# Minibinder edits against elongation factor P

The target is elongation factor P from the Patescibacteria group.

Target sequence: MLSISDLKKGTVLKHSNEPFQVLSYSHSHMGRGGATVRVKVRGLISQTVLELSFKGNDKIDSADLARAKADYLYKDDHNAYFMEHDSYEQFSLPIEQVKDQLDFLKEGACVDVLIFEGKSVAISLPIKMEFDVEQTEPAVKGDTAQGSVTKSATLETGATIQVPIFVKTGDTIRVNTETREYVERVNN

Starting minibinder: RPMTAEELPEAAAALLAAYGLERDPDFTGAEGMYSARRKAKRLPKSVRREMLRLLKEMVKLEPAAQ

Predicted structure:
Amino acid sequence: MLSISDLKKGTVLKHSNEPFQVLSYSHSHMGRGGATVRVKVRGLISQTVLELSFKGNDKIDSADLARAKADYLYKDDHNAYFMEHDSYEQFSLPIEQVKDQLDFLKEGACVDVLIFEGKSVAISLPIKMEFDVEQTEPAVKGDTAQGSVTKSATLETGATIQVPIFVKTGDTIRVNTETREYVERVNN
Amino acid sequence: RPMTAEELPEAAAALLAAYGLERDPDFTGAEGMYSARRKAKRLPKSVRREMLRLLKEMVKLEPAAQ
Repeated sequence: MLSISDLKKGTVLKHSNEPFQVLSYSHSHMGRGGATVRVKVRGLISQTVLELSFKGNDKIDSADLARAKADYLYKDDHNAYFMEHDSYEQFSLPIEQVKDQLDFLKEGACVDVLIFEGKSVAISLPIKMEFDVEQTEPAVKGDTAQGSVTKSATLETGATIQVPIFVKTGDTIRVNTETREYVERVNN
Repeated sequence: RPMTAEELPEAAAALLAAYGLERDPDFTGAEGMYSARRKAKRLPKSVRREMLRLLKEMVKLEPAAQ
């Protein structure tokens, strides 16, 4: 059971007997009848994207989700494939569902799998993950119009992020997977 | 070139033996390779990458036939 105040990005609600995950959340300017909260949601089984509207007293069904650990194995044109740590069950998720997460799914990445009624329906990345830097530009030689001391780096996954100028190809760095921001260089 | 289903068990066994990993009847299947790789976190990166490559080939050849 959820209230309107519980609707945040990433919250999973039950709608038409399917788990839907909130992608975005906004207040609508109201006409007559008070404030309306609009949420954009994705069905984790159907992949349907909908907009739902709720008013202050609406009751919202929660979806009960279990969590387990899984590792990312590989992808093809349609799916990303995973294996659960303890059960050894393989599962897949459509590329469209995970495409923003793919930037951080290095081979063998450990993720949480979200399970609804025995079915693996989504993954959640660790907030911080480590990546090898495959390529980076040399330190900027005079282009500092923004006052920035950062440069582009390409991670082992192919994703591009901004890093401090002291980061070099071959370094391992920690990245916040939610904000896509450099956190620190990993020393060992 | 992708390995055949006949080559994979031998390649997996050879890799495990070369690095002194514990022999278990299950280590030649996908589950065994997965388990071995998870437990052997301190091996060189190239070895861990090869283990993952073999695992991926095993998984593709053993799609959960029910």

All structures and outcomes here, including every statement about binding, come from computation and not from experiment.

Mutant 1. The edit R38→K exchanged one basic side chain for another in the binder's second helix. The starting design, which served as the baseline, could not be placed reliably on the target, so R38 had no known partners. The predicted effect was negative. The mutant could not be placed either. Lysine keeps the charge but offers fewer hydrogen bonds than arginine, which may have mattered.

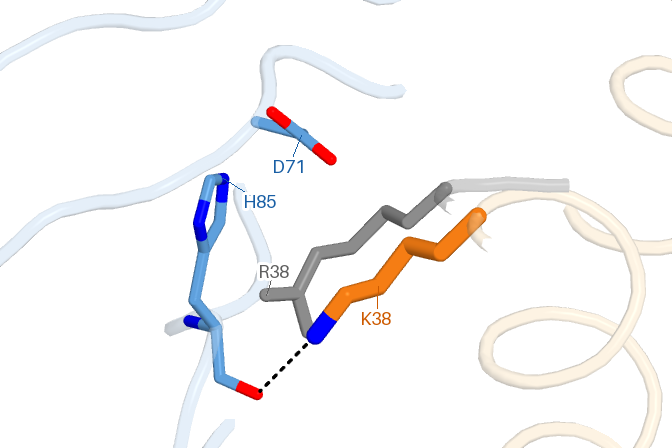
R38→K with target D71 and H85, showing the old side chain in gray, the new one in orange and target residues in blue. The close-ups each come from a single predicted structure, whose polar contacts are dashed; the text follows the consensus of the predictions, so the two can differ.

Mutant 2. K45→V put a short, branched side chain in the binder's third helix, replacing a lysine whose contacts were likewise unknown. This edit had a negative predicted effect, and the pose stayed uncertain. The loss of a positive charge and valine's poor fit to helices are both possible causes.

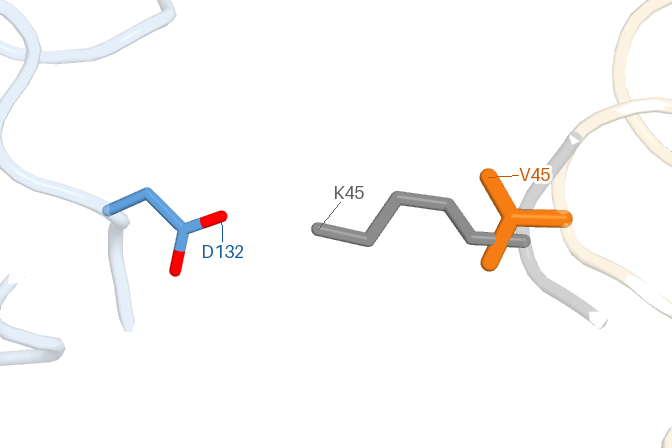
K45→V with target D132.

Mutant 3. S35→L replaced a small polar residue of the second helix, with no assignable contacts, by a larger hydrophobic one. The prediction came out negative. No dependable binding arrangement emerged, so there were no contacts to explain the result.

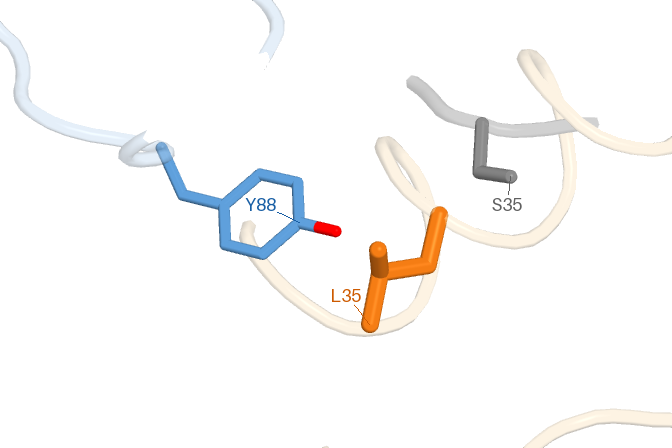
S35→L with target Y88.

Mutant 4. E31→H, also in the second helix, swapped an acidic side chain of unknown role for an imidazole ring. The predicted effect was neutral, and the starting design remained the baseline. Removing this negative charge was not enough to settle the binder on the target.

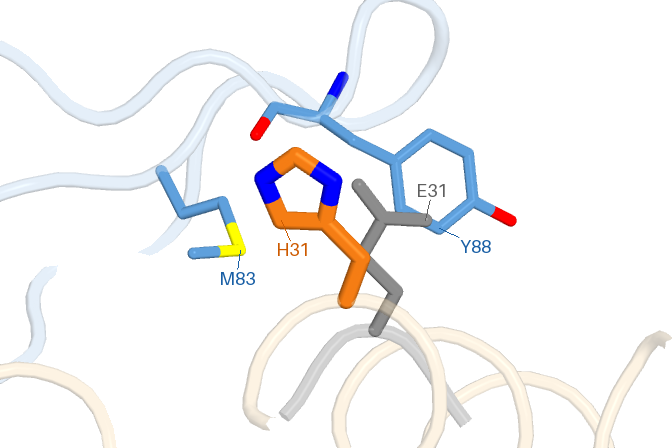
E31→H with target M83 and Y88.

Mutant 5. K56→F substituted an aromatic ring for a flexible, charged side chain in the third helix, again with no established partners. The effect was predicted to be negative. The binder's position was still unresolved, leaving it unclear whether the lost charge or the added bulk was responsible.

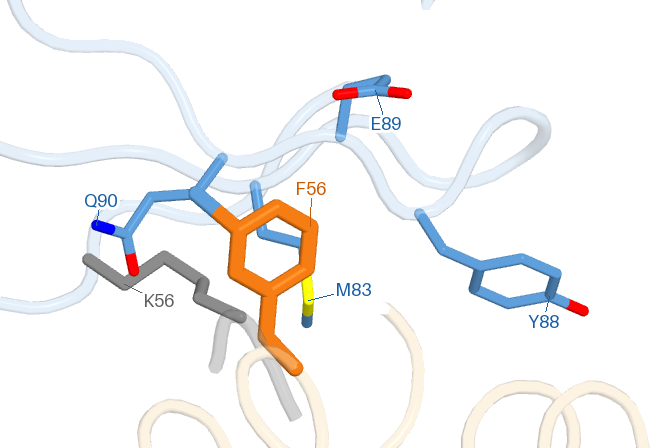
K56→F with target M83, Y88, E89 and Q90, the old binder laid onto the new pose.

Mutant 6. S35→F changed the same serine as mutant 3, this time to an aromatic residue. Its predicted effect was negative, with no trustworthy pose. Since leucine and phenylalanine both fared worse than serine, the position may have little room for a large hydrophobic group.

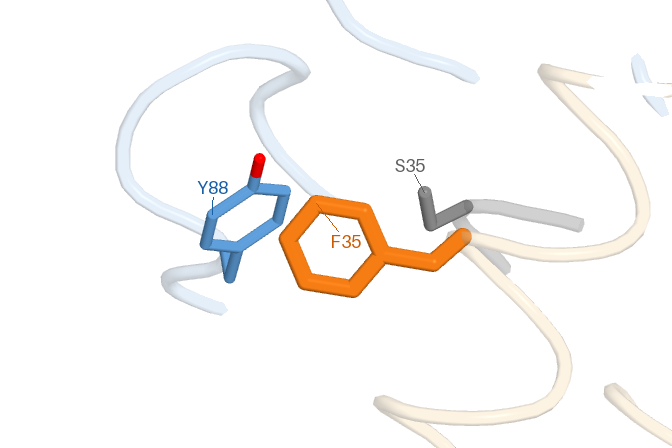
S35→F with target Y88.

Mutant 7. R37→Y replaced a second-helix arginine, whose contacts were undetermined, with tyrosine. The predicted effect was positive, and this mutant became the baseline. The binder now took up a defined position, in which Y37 only grazed target D71 and G108. Such light contact hardly explains the gain. The edit may have acted indirectly, by helping the helices present their other side chains to the target.

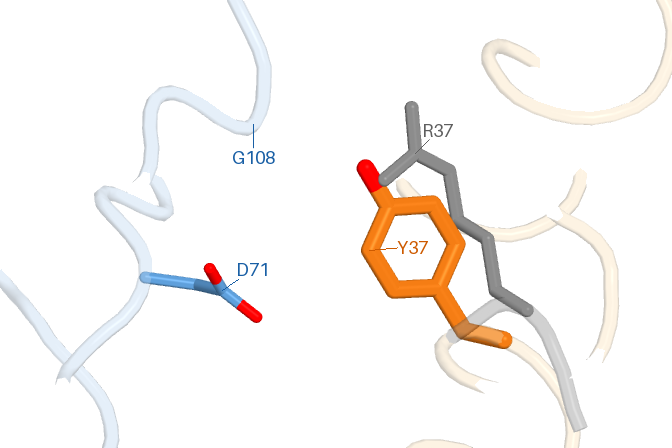
R37→Y with target D71 and G108.

Mutant 8. L52→A shortened a third-helix leucine that rested against E107, in a loop of the target. A strongly negative effect was predicted, and the binder lost its defined position. Alanine probably could not fill the space against the nonpolar stretch of the glutamate side chain, and it may also have supported the binder's own fold less well.

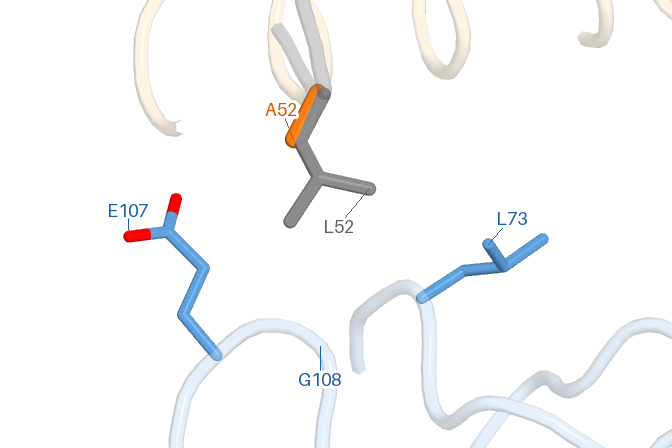
L52→A with target L73, E107 and G108, the mutant laid onto the earlier design's pose.

Mutant 9. K56→E reversed the charge of a third-helix lysine that, in the baseline, lay across the target's strand residues L73 and Y74. The predicted effect was negative, and the pose became uncertain again. Glutamate is shorter and would likely be repelled by nearby target E107. Taken with mutant 5, this suggested that the position needs both lysine's long carbon chain and its positive tip.

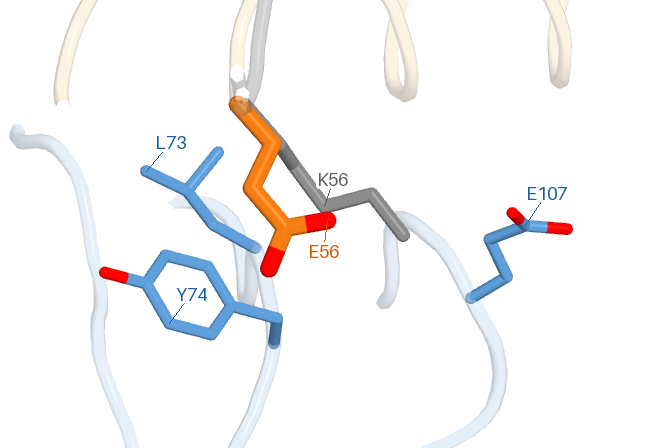
K56→E with target L73, Y74 and E107, the mutant laid onto the earlier design's pose.

Mutant 10. E31→Q turned a carboxylate into an amide of similar size. In the baseline, binder E31 leaned on the target's Y88. The predicted effect was strongly positive, and the edit joined Y37 in the baseline. Q31 kept that contact and added a hydrogen bond to the backbone of Y88, while binder L55 came into contact with target M83. An amide can donate a hydrogen bond where a carboxylate cannot, and it avoids repulsion from an acidic stretch of the target that includes E89. Histidine had made no difference here, but it has another shape and was tried before the binder had a defined pose.

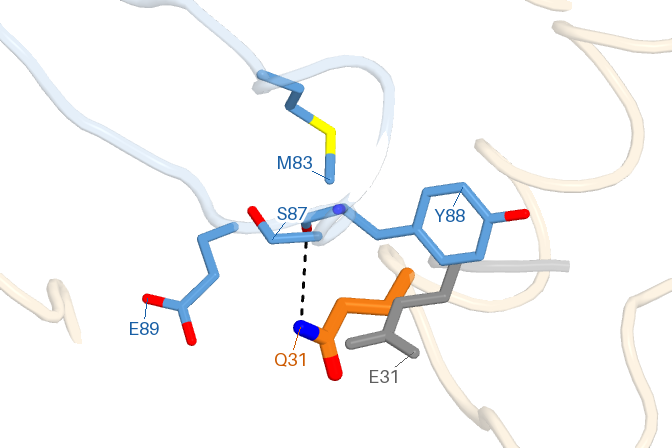
E31→Q with target M83, S87, Y88 and E89.

Mutant 11. P63→V altered the far end of the third helix, where the proline made no lasting contact with the target. The edit was positive in the prediction and was carried forward with Y37 and Q31. V63 settled against target Y81 and binder V59 gained contact with target Y74, although binder L55 drew away from target M83. Replacing proline restores a backbone NH, which may have steadied the end of the helix and brought a hydrophobic surface to these tyrosines.

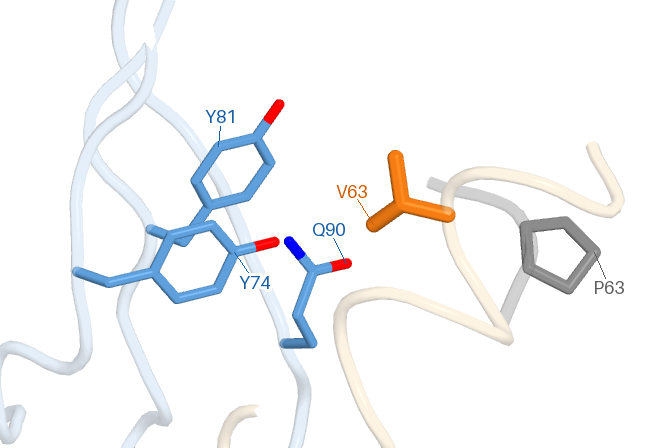
P63→V with target Y74, Y81 and Q90, the old binder laid onto the new pose.

Mutant 12. D26→R reversed a charge in the loop before the binder's second helix, at a residue with no persistent target contact. The predicted effect was negligible, so the baseline was kept. R26 did not engage the target either, and binder L55 regained target M83 without evident benefit. The site was probably too far from the target for its charge to matter.

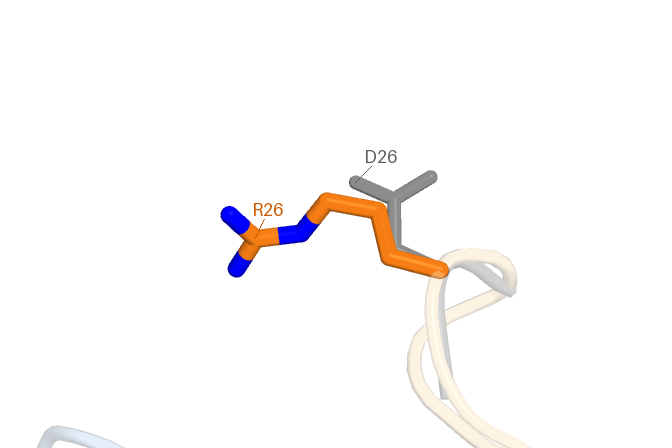
D26→R, with no target residue close enough to be drawn.

Mutant 13. L55→F enlarged a third-helix leucine that sat against target L73. The predicted effect was strongly negative. The mutant could no longer be positioned with confidence. Both side chains are hydrophobic, so shape was the likely problem: a rigid ring may not fit where leucine did, beside target L73 and M83.

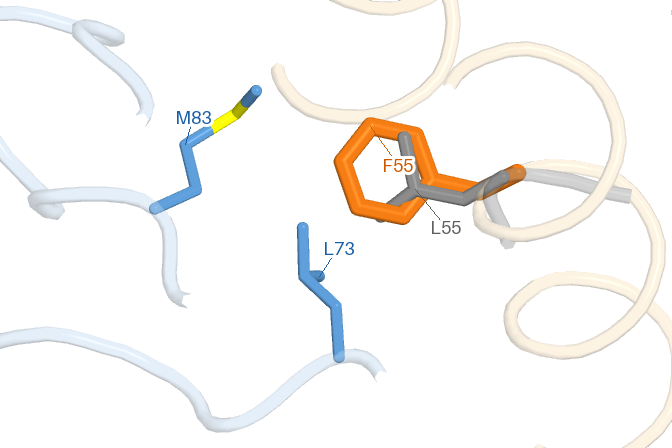
L55→F with target L73 and M83.

Mutant 14. V63→E placed an acidic residue at the end of the third helix, where valine touched target Y81. Here the predicted effect was negative. E63 still met Y81 and also formed a hydrogen bond to target Q90, and binder L55 again reached target M83. The added bond apparently did not repay the cost of bringing a charge against an aromatic patch that suited valine.

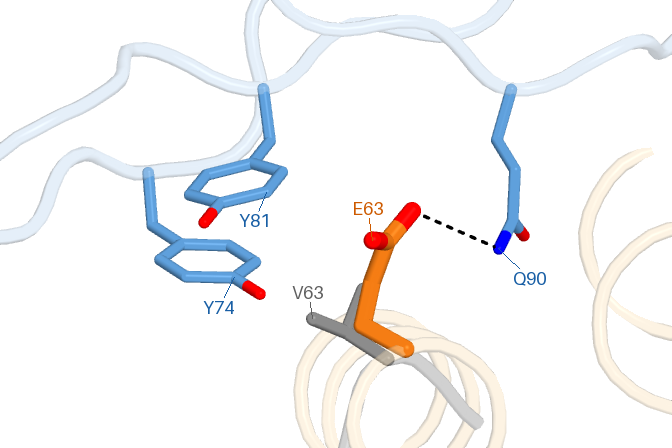
V63→E with target Y74, Y81 and Q90.

Mutant 15. V59→Y introduced a large aromatic side chain in the third helix, in place of a valine nestled among target L73, Y74 and Q90. The predicted effect was neutral, and the edit was not retained. Y59 kept those partners, extended to target Y81, F82 and M83, and hydrogen-bonded to the backbone of target F82 and F91. Binder L55 also touched target M83. The contacts do not explain the lack of gain, though the cost of burying a hydroxyl or accommodating the ring may have offset them.

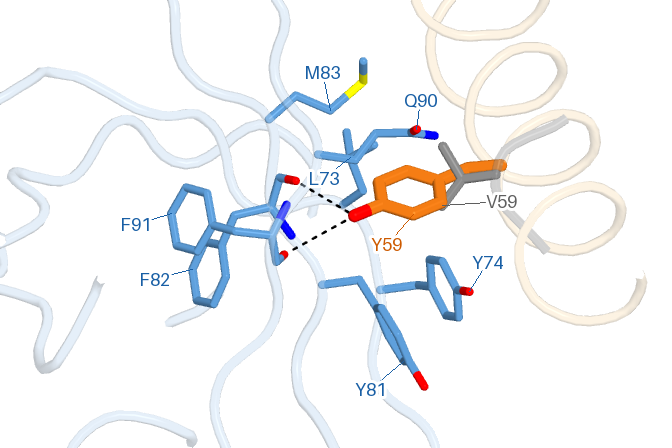
V59→Y with target L73, Y74, Y81, F82, M83, Q90 and F91.

Mutant 16. Y34→K replaced a second-helix tyrosine that lay against target D71, M83, E84, H85 and Y88, with hydrogen bonds to D71 and the backbone of M83. The predicted effect was negative by a wide margin. K34 retained only target M83 and Y88, forming a hydrogen bond to the backbone of the latter. The surrounding interface shifted as well: binder Y37 moved onto target D71 and M83, and binder R38 onto target Y88, while binder Q31 lost its hold on Y88 and binder L55 left target L73. The tyrosine had probably anchored both helices through a ring and hydroxyl that lysine could not imitate, even beside acidic residues.

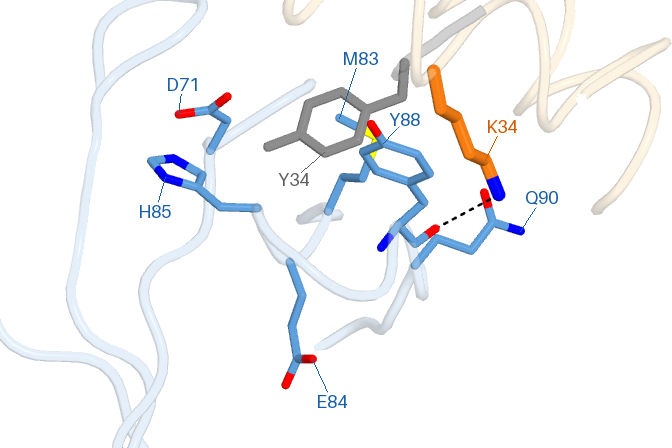
Y34→K with target D71, M83, E84, H85, Y88 and Q90.

The best design overall was mutant 11, carrying R37→Y, E31→Q and P63→V. Its interface was modelled with confidence, and the combined predicted effect relative to the start was strongly positive.

Final minibinder: RPMTAEELPEAAAALLAAYGLERDPDFTGAQGMYSAYRKAKRLPKSVRREMLRLLKEMVKLEVAAQ

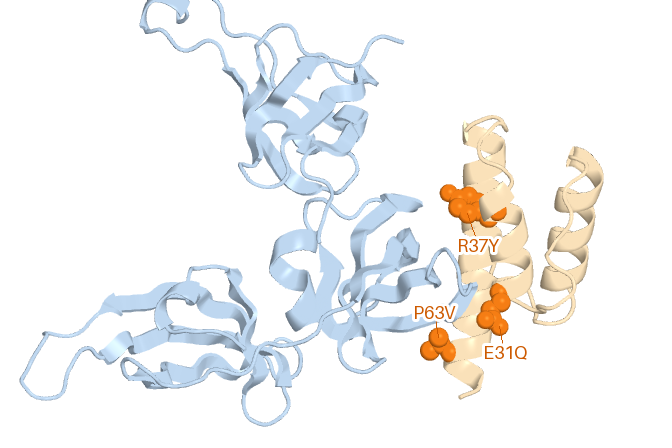
The final complex, with the target in pale blue, the binder in pale orange and the side chains that differ from the start as orange spheres.

On this target, the predictions favored a second helix anchored by tyrosine at binder position 34, with a neutral amide at 31 bonding to the backbone of target Y88. Binder D24, F27 and S35 also gathered around Y88, so a small residue at 35 appears suitable. Binder R38 hydrogen-bonded to both the side chain and backbone of target H85, a plausible reason to keep arginine. Tyrosine was favored at binder position 37, although it had no steady contact in the final model.

Along the third helix, the predictions favored aliphatic side chains of moderate size: binder L52 against target E107, L55 against L73, V59 among L73, Y74 and Q90, and V63 against Y81. Lysines complemented them. Binder K45 formed a salt bridge with target D132, binder K56 formed one with target E107 while covering L73 and Y74, and binder K60 lay along target Y74.

The changes most disfavored by the predictions were swapping the binder's Y34 for lysine, shrinking its L52 and putting a ring at position 55. Also disfavored were replacing the lysines at 45 and 56, large hydrophobic residues at 35, and glutamate at 31 or 63. Extra contacts alone, as at binder positions 59 and 63, did not improve predicted binding.